# Fitting a minibinder to the lysine-rich loops of a 2Fe-2S protein

A lysine flanked by a tyrosine and a cysteine sat at the centre of this site, a patch of loops on a 2Fe-2S iron-sulfur cluster-binding protein from Bacillaceae. Every structure and effect described here came from comparing computed models, and none was measured.

Target sequence: MKKDASARKDSFPSAPIEKKKPQKRPMKSVRPDVKNQRIVLSQKGNKYYVQPEKGKVLLDAALKQSQDVDYKCRKGTCGKCAVTVESGKDWLMPPSEREQSRLKEQVNKGVRLACQAVTR

Starting minibinder, 93 residues: SLFRRLKYRKMLKLLEKNKDKFIKAAEEILKNNNGIISNRVGSPLFDVLEEIFGEEYDVEIADALDVLDPYKGKKMTAQEAYDKIYDFIKENQ

In silico complex, binder last:
């Protein structure tokens, strides 16, 4: 890969990816150039960006990655960890029986329980 | 509904009876989080309230704990948390 004198862009933030000088950025950047965005969740008007970690509960992966998804019971009963999966649903195992029971038709609209959903 | 109000009425009595248990547990939970409200406080408080009320109240417990959401990132004492939860339950009975 290489160099790229064709760095036509120039830019301040890196448009192409490899050699951009870093600027300090918060983990929750609003810029769409974040590279390995895999699962995008929304909850109460906030967006969260979670890289899947095979076999890990979605909530645990999110919290490990400093994405402060809200939750309470962690048992799939209270519903407070519900998130809408905006993209990356293929990285999640199918909805569990607990999720289907608690969310019912919301599952068909892409809603999952973060404390129950498992990443592939 | 009438059934939900009856649930809150029973919860209020149980919370009053178990105030000391709640305060003792909440003091420890808050101490472990520097006195600051966050999900790391709310989730353990859920477990304490579930022990006091029972699992059949999980939805009502979670709703009562939502009263703490505006205070995330702020300090709160165990007594203040108790009072806010108590007031919510009392208002819904």
């Amino acid at each position: 890969m290489k160099k790229d004198a064709s760095a036509r862009k120039d830019s301040f933030p890196s448009a192409p990816i490899e050699k951009k000088k870093p600027q300090k950025r918060p983990m929750k950047s609003v810029r769409p150039d974040v590279k390995n965005q895999r699962i995008v969740l929304s909850q109460k008007g906030n967006k969260y960006y979670v890289q899947p970690e095979k076999g890990k509960v979605l909530l645990d992966a999110a919290l490990k990655q400093s994405q402060d998804v809200d939750y309470k019971c962690r048992k799939g009963t209270c519903g407070k960890c519900a998130v809408t999966v905006e993209s990356g649903k293929d990285w999640l195992m199918p909805p569990s029986e607990r999720e289907q029971s608690r969310l019912k038709e919301q599952v068909n609209k892409g809603v999952r329980l973060a404390c129950q959903a498992v990443t592939r | 509904s009438l059934f939900r109000r009856l649930k809150y009425r029973k919860m209020l009595k149980l919370l009053e009876k178990n105030k000391d248990k709640f305060i003792k547990a909440a003091e420890e939970i808050l101490k472990n989080n520097n006195g600051i409200i966050s999900n790391r406080v709310g989730s353990p408080l859920f477990d304490v309230l579930e022990e006091i009320f029972g699992e059949e109240y999980d939805v009502e417990i979670a709703d009562a704990l939502d009263v703490l959401d505006p205070y995330k990132g702020k300090k709160m004492t165990a007594q203040e948390a108790y009072d806010k939860i108590y007031d919510f339950i009392k208002e819904n009975q």

That lysine, target K72, lay among binder S43 and F46 on helix 2 and L65, D66 and D69 on helix 3. Binder carboxylates also paired with target K44, K75 and K80. Each variant was made from the best design so far, the reference, and compared with it.

## The face formed by helices 2 and 3

The first variant was G42D+P44D+V59D. Binder G42 had grazed target K72, V59 had grazed target T77, and P44 had no regular partner. With these mutations, the target was predicted to find the binder a far looser partner. No reliable pose emerged, so contacts could not explain why, but extra acid was apparently no guarantee of a fit to this basic site.

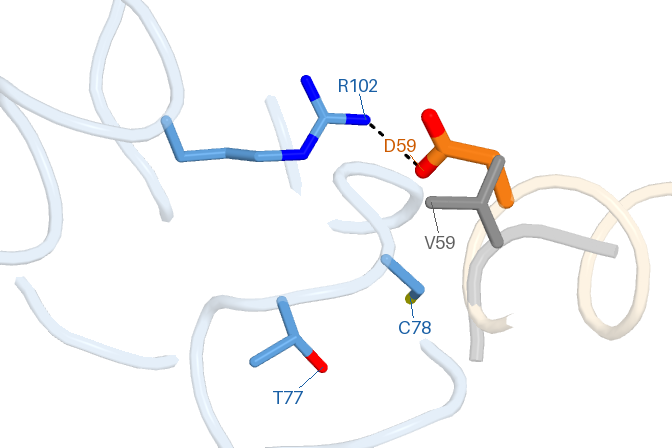
Binder V59D is shown near target T77, C78 and R102, with the old side chain gray, the new one orange and target residues blue. In every panel, a dashed line is a polar contact in that particular model; some don't hold up in repeat predictions, and the text doesn't count them.

F46L+D58N+D69N altered the binder ring lying against target K72, C73 and C78, the aspartate holding target K75 and T77, and the aspartate bridging target K44 and K72. By the model's account, it likely diminished binding greatly. The binder could not be placed with confidence, perhaps because it had lost both aromatic packing and charge pairs.

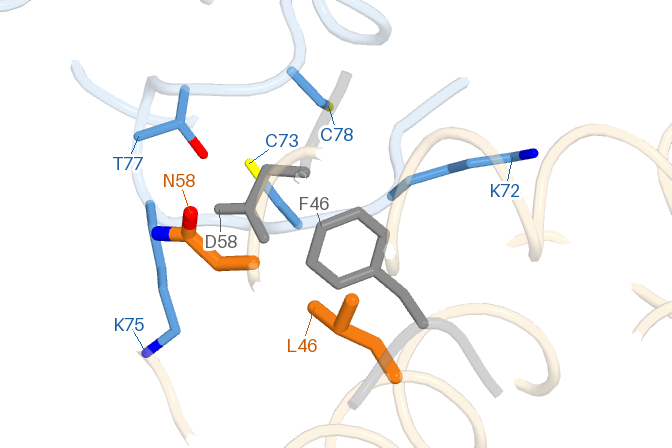
Binder F46L and D58N are shown with target K72, C73, K75, T77 and C78.

In S43L+E55K+D58G, the replaced serine had rested on target Y71 and hydrogen-bonded to the K72 backbone, while both acids had paired with target K75. The predicted interface was far worse than the reference's, with no settled pose. A lysine facing a lysine and a helix-weakening glycine were both plausible causes.

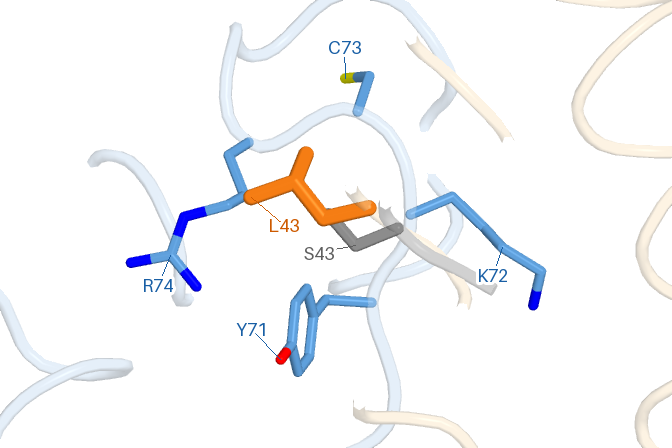
Binder S43L is laid onto the reference pose beside target Y71, K72, C73 and R74.

## The polar flanks

N39T+R40N+E50K came next. Binder N39 had hydrogen-bonded to target D68 and the V69 backbone while leaning on Y71, which binder R40 only brushed; E50 had paired with target K75. The complex was predicted to form far less readily. Its geometry was uncertain, though threonine may have lacked asparagine's reach, and the new lysine may have repelled target K75.

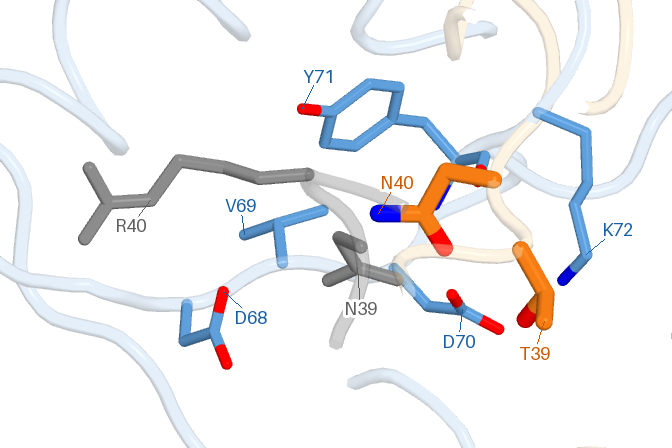
Binder N39T and R40N are overlaid on the reference pose near target D68, V69, D70 and Y71.

E50Q+E55H+L65M replaced two acidic partners of target K75 and a leucine resting on target K72. The target was expected to hold this variant far more loosely. There was no dependable pose, but lost negative charge around target K75 seemed a likelier cause than the mild change to methionine.

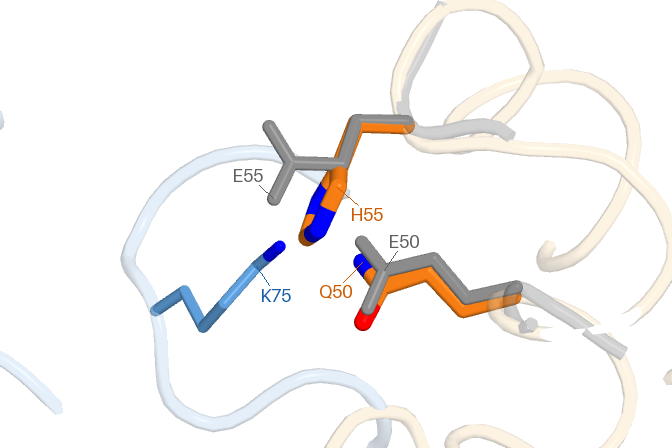
Binder E55H and E50Q are laid onto the reference pose beside target K75.

E50M+V59Q+D66E changed a partner of target K75, the valine near target T77, and the aspartate bridging target K72 and K80. The model indicated much weaker binding and gave no trustworthy placement. The missing charge at binder position 50 could have been responsible, as could a glutamate too long to sit between the two lysines.

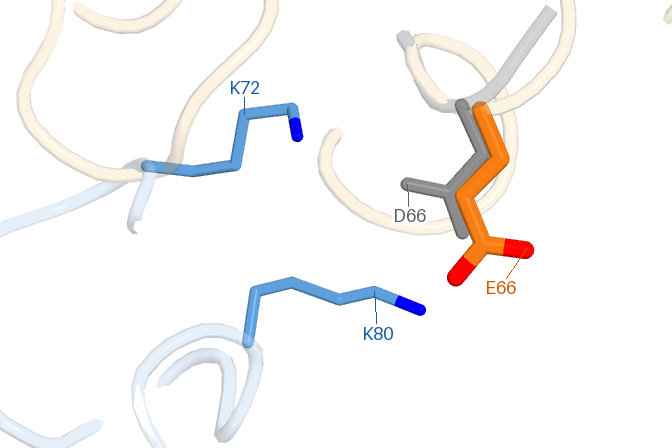
Binder D66E is overlaid on the reference pose with target K72 and K80.

## Around the central lysine and out into the scaffold

F3L+G42S+E91L combined mutations in helices 1 and 4, where neither residue had a stable target contact, with replacement of the glycine grazing target K72. The predicted interface was better, and this variant became the reference. None of the new residues engaged the target steadily, and binder E55 lost its salt bridge to target K75, so the contacts did not explain the gain.

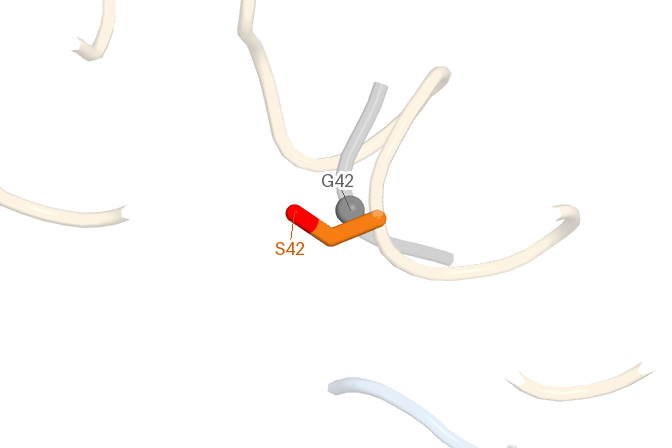
Binder G42S is shown with no target residue close enough to draw.

In E55R+V59I+L65F, the old glutamate and valine had only skimmed target K75 and T77, and the leucine had lain against target K72. The modelled complex formed far less readily. Binder R55 found no steady partner, I59 and F65 kept their predecessors' contacts, and D47 picked up target K75. The contacts explained little, although repulsion from the arginine or crowding by the ring was possible.

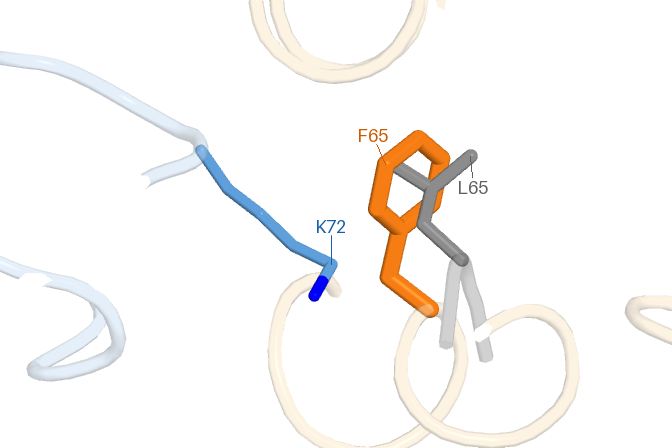
Binder L65F is shown beside target K72.

N39W+F46Y+V59Y enlarged the binder residues lying on target Y71, against the target cysteines, and near target T77, respectively. This was predicted to make a far looser partner. No convincing pose was found, perhaps because the closely fitted face had no room for the added bulk.

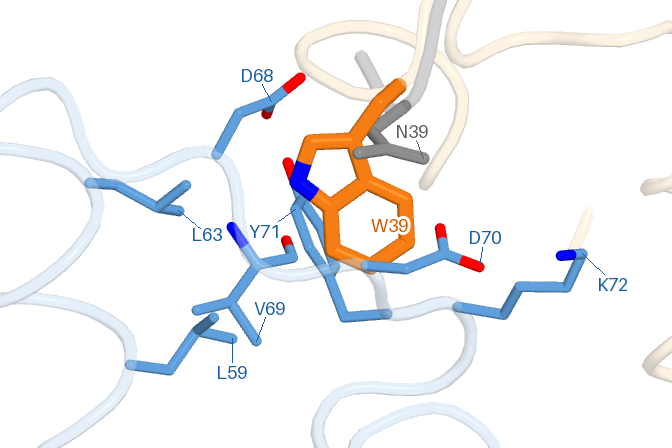
Binder N39W is laid onto the reference pose near target L59, L63, D68, V69, D70 and Y71.

S43K alone replaced the serine that touched target Y71 and bonded to the K72 backbone. According to the model, it likely diminished binding. The lysine gave up both contacts and lay along target C73 and R74; binder F46 left target C78, although E55 regained target K75. The lost hydrogen bond and a positive charge beside an arginine probably outweighed that recovery.

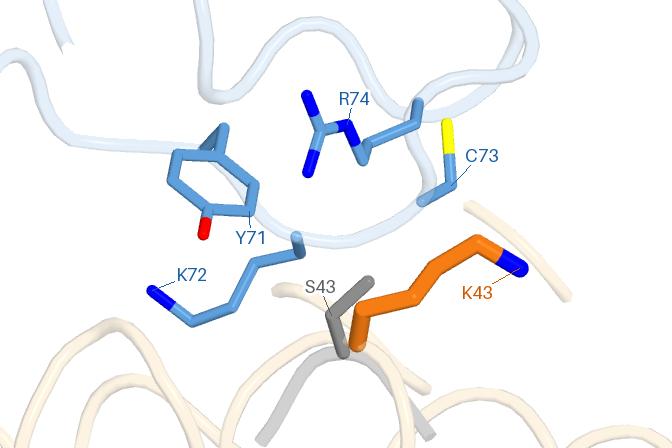
Binder S43K is shown with target Y71, K72, C73 and R74.

S42E changed the recently introduced serine, which had no lasting target contact. The computed interface improved on the reference's, and the mutation was carried forward. Binder E42 formed a salt bridge with target K72, the likely source of the gain. Aspartate here had been part of a far worse variant, but it was shorter and had come with two other mutations.

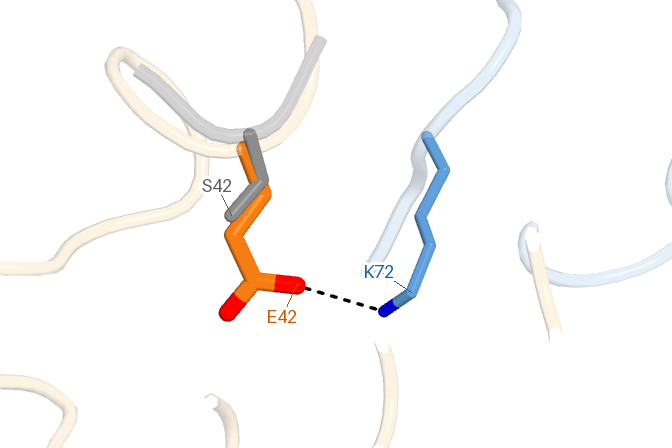
Binder S42E is shown beside target K72.

F53I trimmed a helix 2 residue that made no regular contact with the target. The complex was predicted to form about as readily, and the reference stood. Isoleucine also stayed out of the interface, which probably explained the indifference.

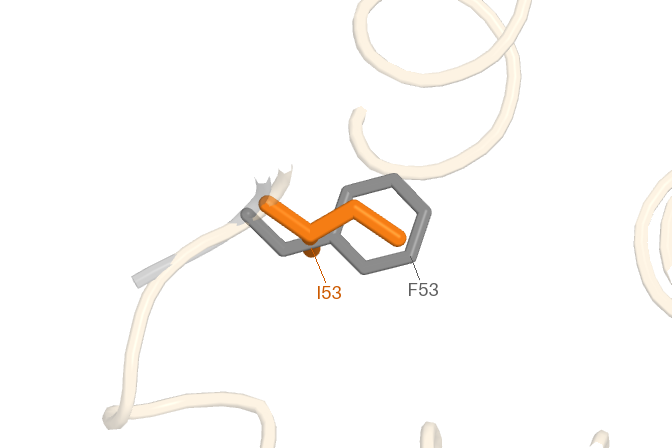
Binder F53I is shown with no target residue near enough to include.

E80Q neutralized a binder acid on helix 4 that had no steady target partner. The target was expected to find this an essentially unchanged partner, and the mutation was not kept. Glutamine likewise made no stable contact, so the position was presumably too remote to matter.

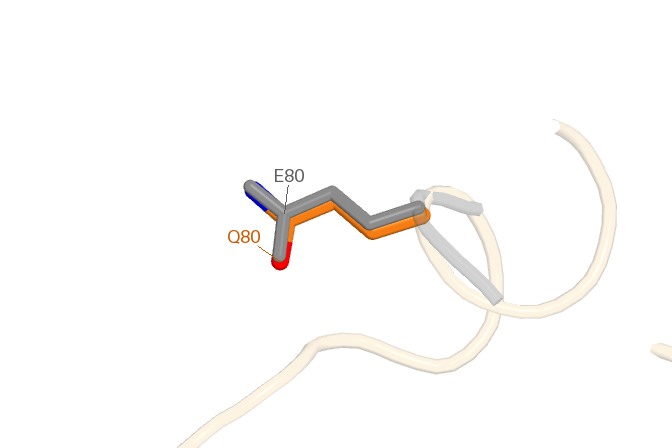
Binder E80Q is shown with no target residue within drawing range.

## The tyrosine and cysteine patch and its rim

R40H+F46N+D63Q replaced the arginine brushing target Y71, the ring covering target C73 and C78, and an acid paired with target K80. The model pointed to greatly diminished binding, without a reliable pose. Asparagine was probably a poor cover for the cysteines, though the lost salt bridge may also have counted.

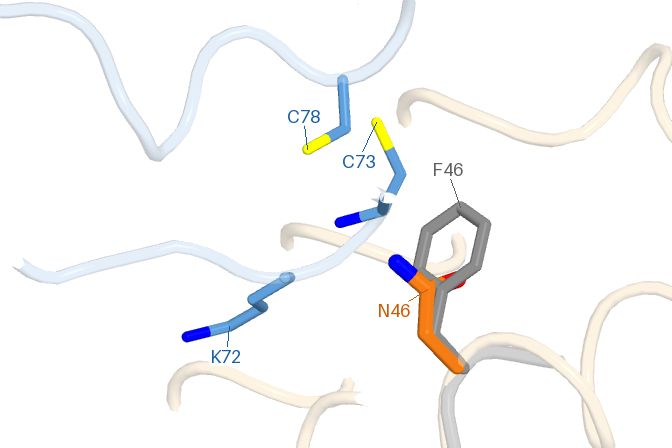
Binder F46N is overlaid on the reference pose against target K72, C73 and C78.

S43H+P44E+F53I changed the serine on target Y71 and the K72 backbone, along with two residues lacking steady contacts. The predicted interface was better, and all three mutations entered the reference. Binder H43 kept the backbone hydrogen bond and spread across target Y71, K72 and R74, while E44 and I53 remained unengaged. Binder E55 regained target K75, and F46 lost target C78. Histidine plausibly added packing while preserving a bond that lysine had lost and leucine's side chain could not make. Removing a helical proline may have helped too, whereas F53I alone had been neutral.

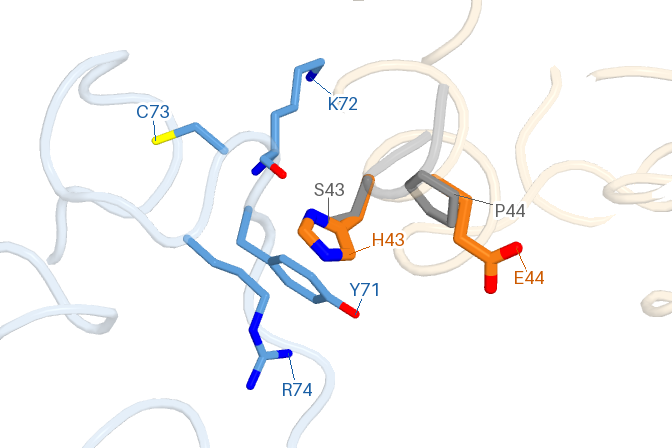
Binder S43H and P44E are shown with target Y71, K72, C73 and R74.

K72Y replaced the binder's own K72, a loop residue salt-bridged to target D70. The modelled complex formed less readily. Tyrosine only skimmed target D70 and K72, and new packing of binder E42 against target K72 apparently did not make up for the lost charge pair.

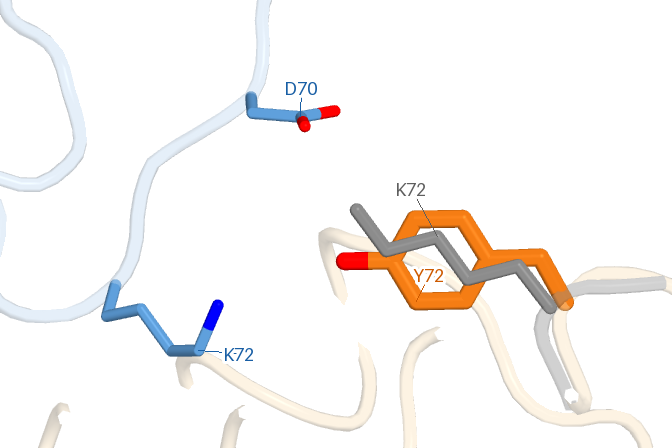
Binder K72Y is shown near target D70 and K72.

R40K exchanged the arginine at the edge of target Y71 for another basic residue. The binder was predicted to be much the same partner, so the reference stayed. Lysine touched the ring just as lightly, probably leaving the interface undisturbed.

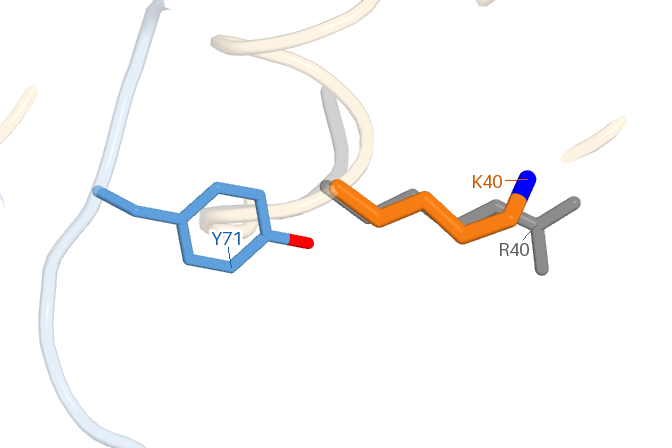
Binder R40K is shown beside target Y71.

## The interface as a whole

The best design carried F3L+G42E+S43H+P44E+F53I+E91L. Its interface was confidently modelled and predicted to be far better than the starting one.

Final sequence: SLLRRLKYRKMLKLLEKNKDKFIKAAEEILKNNNGIISNRVEHELFDVLEEIIGEEYDVEIADALDVLDPYKGKKMTAQEAYDKIYDFIKLNQ

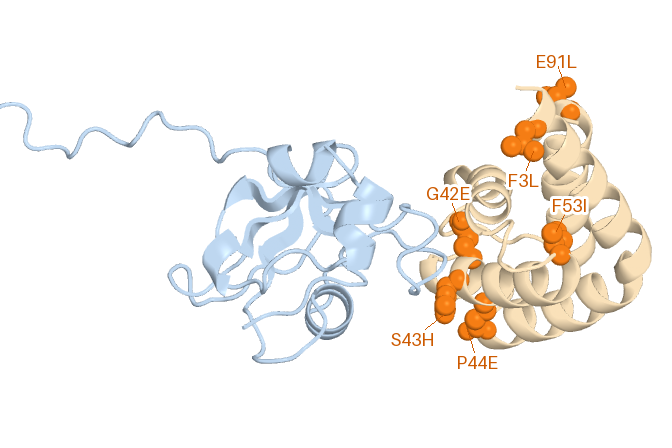
The final complex is shown with the target pale blue, the binder pale orange and side chains that differ from the start as orange spheres.

The predictions favored acids placed within reach of particular target lysines: binder E42, D66 and D69 around K72; E50, E55 and D58 around K75; D63 and D66 at K80; and D69 at K44. The binder's own K72 supplied the opposite charge for target D70. Among these pairs, the favored design had a hydrogen-bonding asparagine at 39, a histidine at 43 that both packed and bonded to target backbone, phenylalanine at 46 against target K72 and C73, and aliphatic side chains at 62 and 65.

Single mutations argued against lysine at binder position 43 and tyrosine at 72. Combined mutations, where no one change could be blamed, argued against stripping or reversing the charges facing target K75, replacing F46, crowding the face with larger aromatics, and adding aspartates indiscriminately.